The starting design is a nanobody (VHH) that sits against strands of a TAZ-type domain-containing protein from Agaricomycetidae. All structures and binding outcomes here come from computation rather than experiment.

Target sequence: MCQQMAEGTRWTKCMHFQRHLVVAIVDCSLKTCSRSLQHPKGCRDPGCIQNFGEEIQKDVDSVDEYCFACRAAQDRARRNTSS

Starting nanobody: QVQLQESGGGLVAAGGSLRLSCAASGNTSGIQAMGWYRQAPGKERELVASITRYGNAYYADSVKGRFTISRDNAKNTVYLAMASLKPEDTAVYYCAAYAEDPSGGGGPYGGGEMYWGQGTQVTVSS

In silico complex, binder last:
């Protein structure tokens, strides 16, 4: 599968990646991958790969906190417990 | 539609330098990143370097420390400064841009497209 290379923020307390934008596409060079330059033009075979593979992540900064999704989950868990 | 125009390729002795240029025109407002790929005879096209609209640069391991990608203040032109050139760097170099599709008419599985230049030959003699 082709891969997207993305830059973003690493939230180091949870190690989650927050994507900002795509940097480049890494071509898998498979004729059976619809995102590859090697894919025949006009192919309509539903068996061809259409998804990107695992994202290549480039940390442009890091923040020593939990990401917003993790903080929201922590807040929900706190509300569900008796004080 | 984005159009890309490369220039600056040529023949150079090993250890020499070249500077490639790529100017983008057309609907450039959605461009997130621009960069260079290369394709040697009998090989597949590979990423060489990319620079985002925020100015962060990324390089293939084979060119780190020798090649520098930069962006003009005009934002529509990128450069590849190639130093310490080796015969293995011989290839056709393609400018590429990744842009969001502003019309919403992009492919069914993504909102962005890759645009390509025509290619410029770089030949490094031993």
């Amino acid at each position: 599968m082709c891969q997207q290379m993305a830059e973003g923020t690493r939230w180091t307390k949870c190690m989650h990646f927050q994507r900002h934008l795509v940097v480049a596409i890494v071509d898998c060079s498979l004729k059976t991958c619809s995102r590859s330059l090697q894919h025949p033009k006009g192919c309509r075979d539903p068996g061809c790969i259409q998804n990107f593979g695992e994202e290549i992540q480039k940390d442009v900064d890091s923040v020593d906190e939990y990401c917003f999704a993790c903080r929201a989950a922590q807040d929900r868990a706190r509300r569900n417990t008796s004080s | 539609q984005v159009q890309l125009q490369e220039s600056g390729g040529g023949l150079v002795a090993a250890g020499g330098s070249l500077r490639l240029s790529c100017a983008a025109s057309g609907n450039t407002s959605g461009i997130q990143a621009m960069g260079w790929y290369r394709q040697a005879p009998g090989k597949e096209r590979e990423l060489v370097a990319s620079i985002t609209r925020y100015g962060n640069a990324y390089y293939a391991d084979s060119v780190k420390g020798r090649f520098t990608i930069s962006r003009d203040n005009a934002k529509n032109t990128v450069y590849l400064a190639m130093a310490s050139l080796k015969p293995e760097d011989t290839a056709v170099y393609y400018c590429a841009a990744y842009a969001e599709d502003p019309s919403g008419g992009g492919g069914p599985y993504g909102g962005g497209e890759m645009y390509w230049g025509q290619g410029t030959q770089v030949t490094v003699s031993s």

Residues are numbered sequentially along each chain, not by an antibody scheme. The binder's Gln32, Ser50 and Tyr37 hydrogen-bond to the target backbone at Val22, Val23 and Ile25, respectively. In CDR2, Thr52, Asn56 and Tyr58 all hydrogen-bond to target Glu7, while the framework's Arg45 and Trp116 rest against target Leu37.

## Step 1: Ser50Asp, Tyr58Trp, Tyr98Phe

Ser50 bonds to the backbone of target Val23, Tyr58 to target Glu7, and Tyr98 in CDR3 covers target Val22 and Ile25. With all three swapped, predicted binding is much weaker. No reliable pose emerges. Burying a charge against the strand may be costly, but the swaps cannot be judged separately.

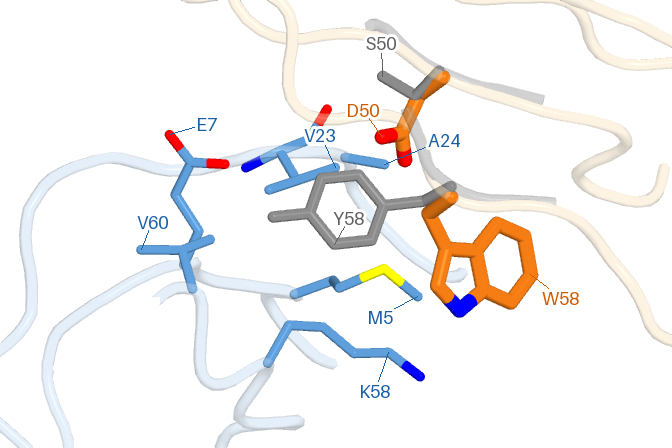
Tyr58Trp and Ser50Asp on the earlier pose, with old side chains gray, new ones orange, and target residues including Glu7 and Val23 blue. Throughout, dashed lines are the polar contacts of just the one model drawn; the text follows the consensus of the predictions, so the two can differ.

## Step 2: Thr52Val, Tyr58Phe, Tyr109Glu

Thr52 and Tyr58 each bond to target Glu7, while Tyr109 in CDR3 grazes target Arg35. The result is a large predicted loss, with no dependable placement. Removing two hydroxyls from around the Glu7 carboxylate is a plausible cause, though Glu109 may contribute.

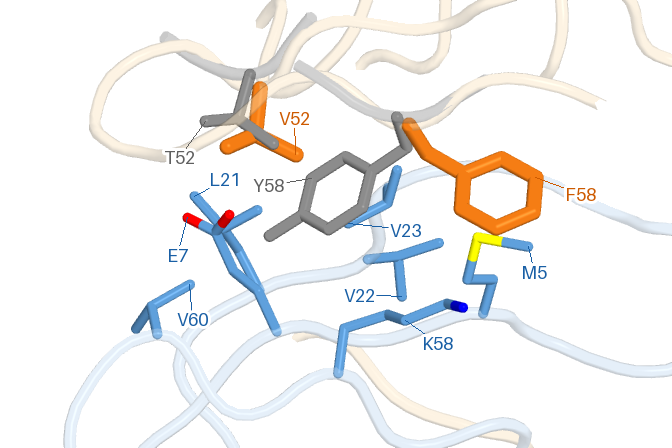
Tyr58Phe and Thr52Val on the earlier pose, near target Glu7 and Val23.

## Step 3: Thr52Asn

Besides bonding to target Glu7, Thr52 touches Leu21 and Val23. This swap alone weakens predicted binding sharply and leaves the pose uncertain. Asparagine can still donate hydrogen bonds, so its longer reach and different geometry are the likelier problem.

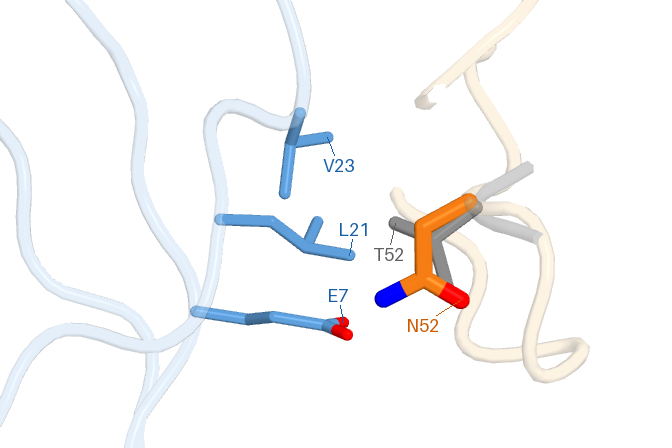
Thr52Asn on the earlier pose, beside target Glu7, Leu21 and Val23.

## Step 4: Gln32Ile, Arg53Phe

Gln32 in CDR1 and Arg53 in CDR2 both lie against target Leu21, and Gln32 also bonds to the Val22 backbone. Predicted binding falls steeply. The variant has no convincing pose, perhaps because extra hydrophobic surface cannot replace the glutamine's hydrogen bond.

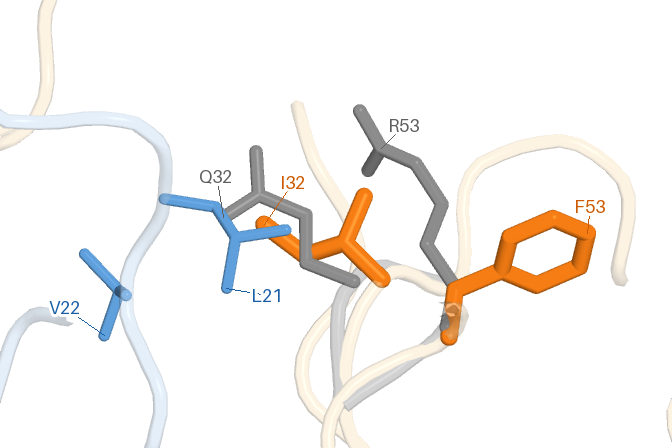
Gln32Ile and Arg53Phe on the earlier pose, with target Leu21 and Val22.

## Step 5: Tyr54Asp

Tyr54 in CDR2 leans on target Leu21. With aspartate there, predicted binding is stronger, and this becomes the working design. Asp54 still touches Leu21 but puts a negative charge near target Glu7, which would normally repel it. The contacts do not explain the gain.

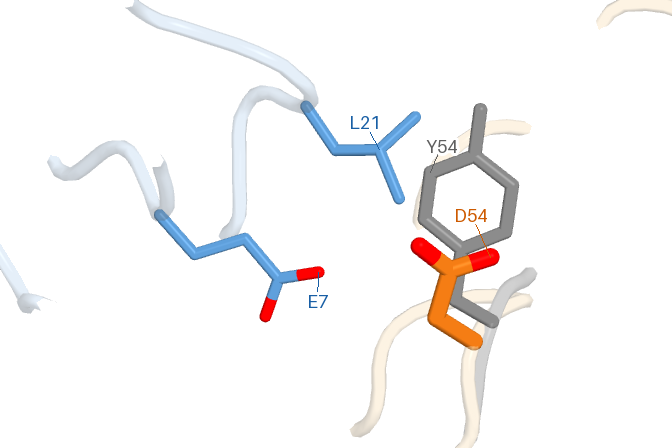
Tyr54Asp beside target Glu7 and Leu21.

## Step 6: Gln32Asn

Gln32 reaches past target Leu21 to the Val22 backbone. Shortening it brings a large predicted loss, and the binder cannot be placed reliably. Asparagine keeps the amide but has one methylene fewer, suggesting that reach matters here.

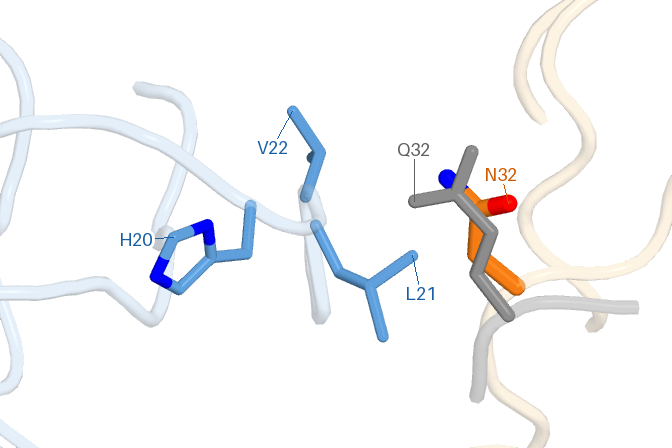
Gln32Asn with target His20, Leu21 and Val22.

## Step 7: Gln32Tyr

Tyrosine now replaces the glutamine that meets target Leu21 and Val22. Predicted binding is again far weaker, with the pose unresolved. A rigid ring probably cannot put its donor where the flexible glutamine does.

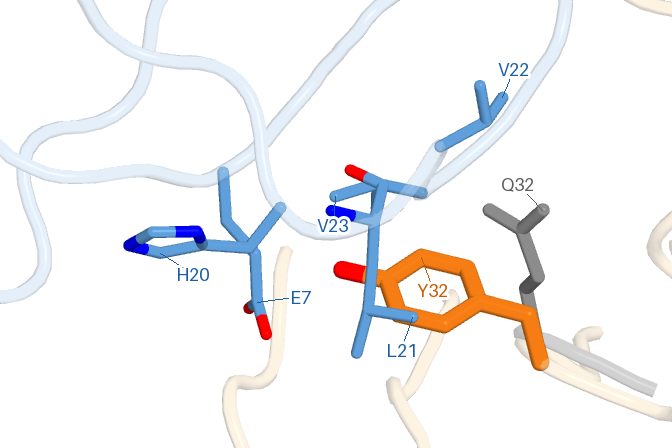
Gln32Tyr on the earlier pose, near target His20, Leu21 and Val22.

## Step 8: Gln32Tyr, Ala33Gly

The same tyrosine swap is paired with trimming Ala33, whose methyl touches target Val23. The pair gives a large predicted loss and no trustworthy pose. Whatever room or flexibility glycine adds appears insufficient to accommodate the ring.

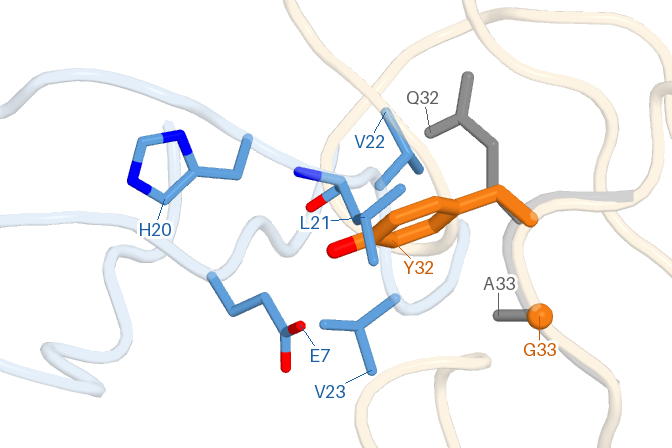
Gln32Tyr and Ala33Gly on the earlier pose, along target Leu21, Val22 and Val23.

## Step 9: Tyr109Val

In the working design, Tyr109 lies against target Ile25 and Phe52. Valine makes predicted binding much weaker, and no clear pose remains. It may be too short to cover this hydrophobic patch, with no other swap to compensate, or its branching may constrain the loop.

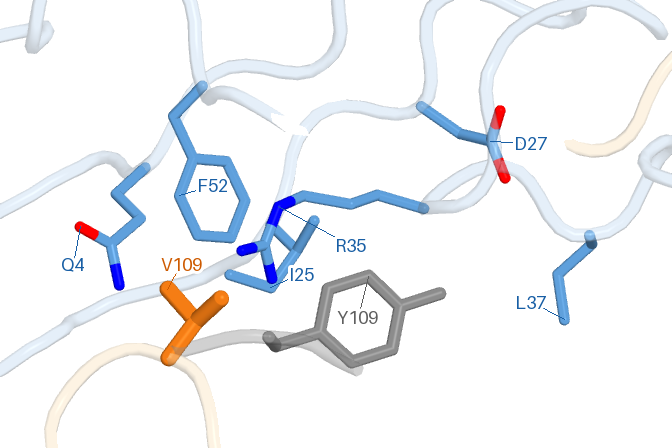
Tyr109Val on the earlier pose, near target Ile25, Arg35 and Phe52.

## Step 10: Ser50Gly, Asn56Glu, Tyr109Asn

Ser50 bonds to the target's Val23 backbone, Asn56 bonds to its Glu7, and Tyr109 covers its Ile25 and Phe52. Predicted binding drops heavily, leaving no credible placement. A missing hydroxyl, an acid facing Glu7 and lost aromatic contact could each contribute.

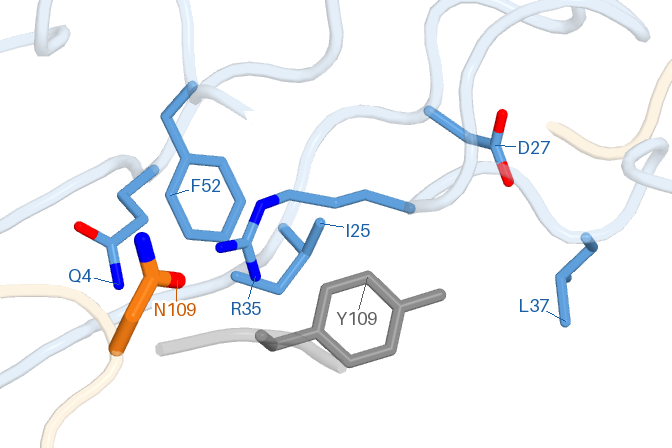
Tyr109Asn on the earlier pose, near target Ile25 and Phe52.

## Step 11: Tyr58Leu, Pro108Val, Gly110Phe

Tyr58 bonds to target Glu7 and touches Val23 and Lys58. The backbone of Pro108 bonds to target Arg35, which Gly110 only brushes. Together the swaps weaken predicted binding. The binder moves to a different pose, with Leu58 against target Trp11, Glu65 and Arg71, Val108 against target Ala73, and Phe110 lacking a steady partner. Losing the tyrosine may loosen the original site.

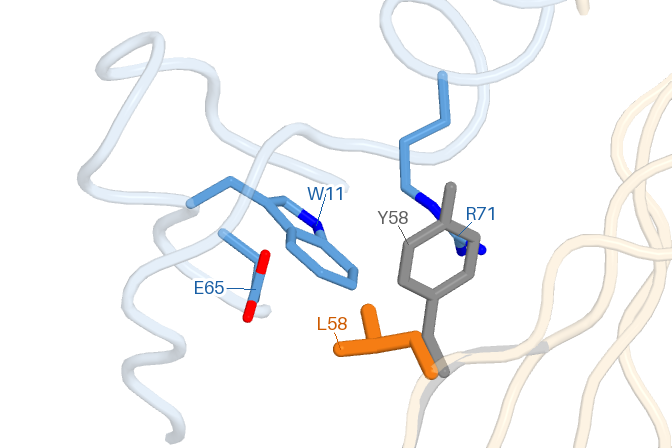
Tyr58Leu by target Trp11, Glu65 and Arg71, with the old binder overlaid on the new pose.

## Step 12: Ser50Thr, Thr52Ser

Ser50 and Thr52 both touch target Val23, bonding to its backbone and to target Glu7, respectively. Exchanging them yields a predicted gain, and both swaps enter the working design. Both hydrogen bonds survive. Thr50 now also touches target Ala24, while Ser52 gives up the Val23 contact. In effect a methyl group moves to where it seems to fit better, with both hydroxyls preserved.

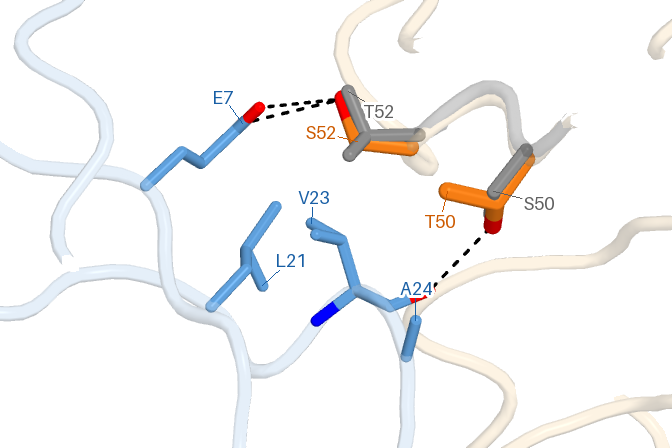
Thr52Ser and Ser50Thr with target Glu7, Val23 and Ala24.

## Step 13: Tyr109Gly, Gly111Leu, Glu113Asp

Tyr109 by now only skims target Arg35, and Gly111 and Glu113 have no lasting target contact. Predicted binding is stronger, so all three swaps are carried forward.

Leu111 settles against target Ile25, Asp27 and Leu37, and its backbone bonds to that of Arg35. The Gly109 backbone also bonds to Arg35. Asp113 stays unengaged, and Asp54 loses touch with target Leu21. Glycine may let the loop approach while leucine supplies hydrophobic cover, though neither effect is isolated.

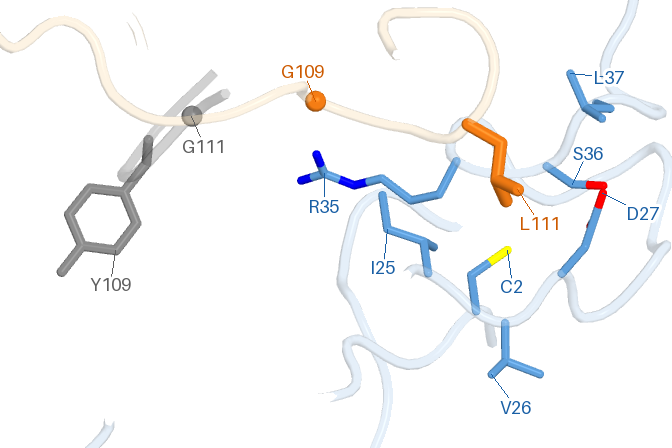
Gly111Leu and Tyr109Gly by target Ile25, Arg35 and Leu37, with the old binder overlaid on the new pose.

## Step 14: Asp54Tyr, Ser103Tyr

Asp54 sits near target Glu7, while Ser103 in CDR3 has no steady partner. Predicted binding is essentially unchanged, and the working design stays. Tyr54 regains target Leu21 and Tyr103 finds no lasting contact, but Gln32 loses its hold on target Leu21 and Val22. These changes may offset each other.

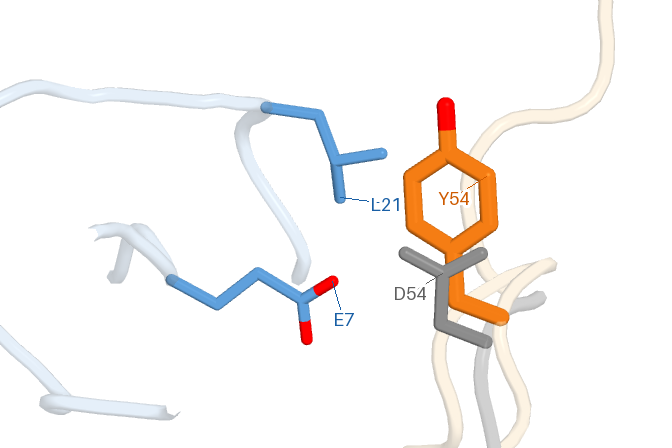
Asp54Tyr beside target Glu7 and Leu21.

## Step 15: Ser52Tyr, Tyr58Phe

Ser52 and Tyr58 bond to target Glu7, and Tyr58 also contacts target Met5, Val23 and Lys58. A large predicted loss follows. The binder sits differently, with Tyr52 on target Phe68 and Arg71 and Phe58 on target Val63. Added bulk at 52 and a missing hydroxyl at 58 probably disrupt the bonds around Glu7.

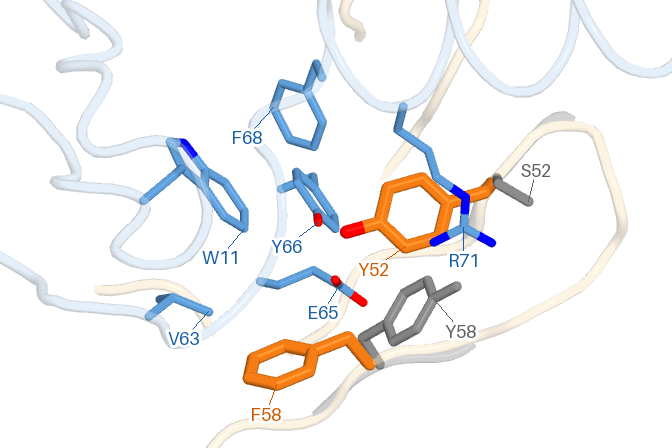
Tyr58Phe and Ser52Tyr by target Val63, Phe68 and Arg71, with the old binder overlaid on the new pose.

## Step 16: Asn56Tyr, Leu111Ser, Gly112Leu

Asn56 bonds to target Glu7 and touches Val60. Leu111 covers target Ile25, Asp27 and Leu37, and Gly112 just reaches Leu37. Predicted binding is far weaker, without a settled pose. Likely contributors are the loss of an amide beside Glu7 and of leucine's hydrophobic surface.

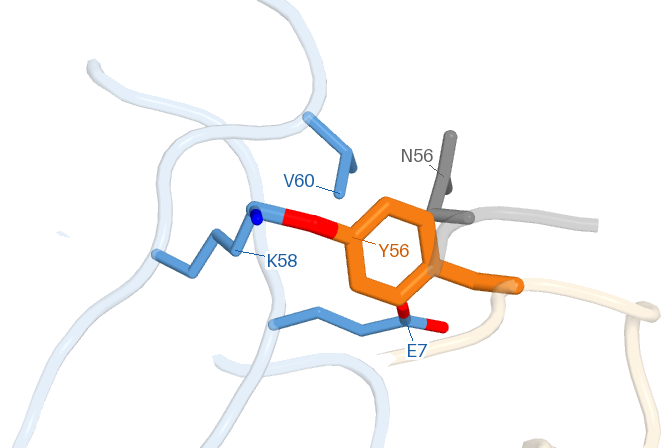
Asn56Tyr with target Glu7, Lys58 and Val60.

## Step 17: Asp54Tyr, Gly110Glu, Leu111Tyr

Asp54 lies near target Glu7, Gly110 grazes target Ile25 and Arg35, and Leu111 both covers the Ile25 patch and bonds to the Arg35 backbone. The combination is a predicted loss. Tyr54 touches target Leu21, Glu110 brushes target Ser34 and Arg35, and Tyr111 keeps the packing while bonding to target Asp27. However, binder positions 109 and 111 lose their bonds to Arg35, as do Gln32 to target Val22 and Glu44 to target Gln38. Those losses seem to outweigh the new contacts.

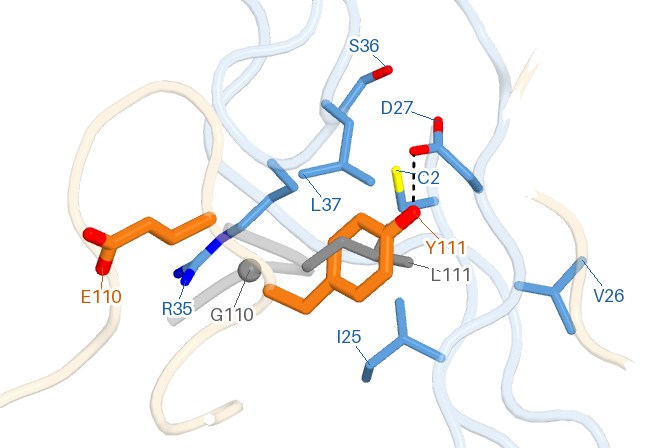
Leu111Tyr and Gly110Glu with target Ile25, Asp27, Arg35 and Leu37.

## Step 18: Gln32Leu

The working design's Gln32 still touches target Leu21 and bonds to the Val22 backbone. Leucine leaves predicted binding much weaker and the placement doubtful. It is similar in size but cannot hydrogen-bond through its side chain, pointing to a need for the amide.

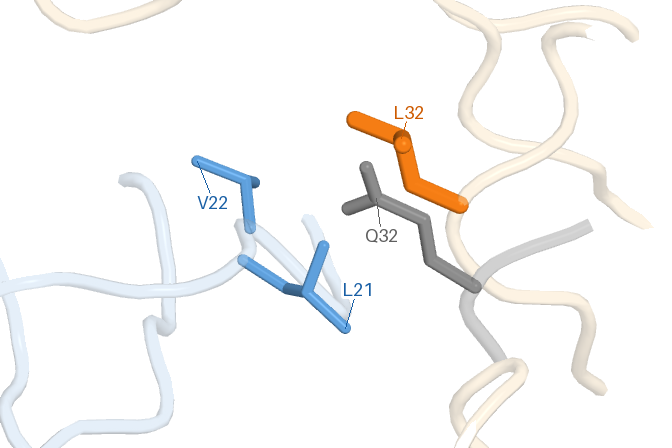
Gln32Leu beside target Leu21 and Val22.

## The resulting design

The best design is the one from step 13, carrying Ser50Thr, Thr52Ser, Tyr54Asp, Tyr109Gly, Gly111Leu and Glu113Asp. Its predicted binding is far stronger than the starting design's, and its interface is modelled with confidence.

Final sequence: QVQLQESGGGLVAAGGSLRLSCAASGNTSGIQAMGWYRQAPGKERELVATISRDGNAYYADSVKGRFTISRDNAKNTVYLAMASLKPEDTAVYYCAAYAEDPSGGGGPGGLGDMYWGQGTQVTVSS

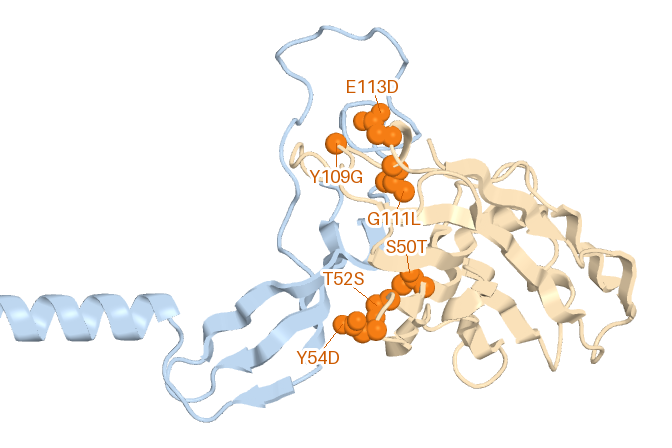
The whole final complex, with the target pale blue, the binder pale orange, and side chains that differ from the start as orange spheres.

## What this target wants

The predictions favor a binder that hydrogen-bonds to the target backbone from Val22 to Ile25, through Gln32, Tyr37 and a small hydroxyl residue at 50, while covering the strand's hydrophobic side chains. Position 32 appears to need both glutamine's length and its amide. Around target Glu7, they favor neutral donors: Ser52 (paired with Thr50), Asn56 and Tyr58. In CDR3 they favor Gly109 together with Leu111, which covers target Ile25 and Leu37 while the loop backbone engages Arg35. The preference at binder position 54 is less clear.

The predictions argue against replacing Gln32, putting anything larger than threonine at 52, or shrinking Tyr109 without supplying hydrophobic contact nearby. They also disfavor removing the hydrogen-bonding groups at 50, 56 and 58, although that evidence comes only from combined swaps.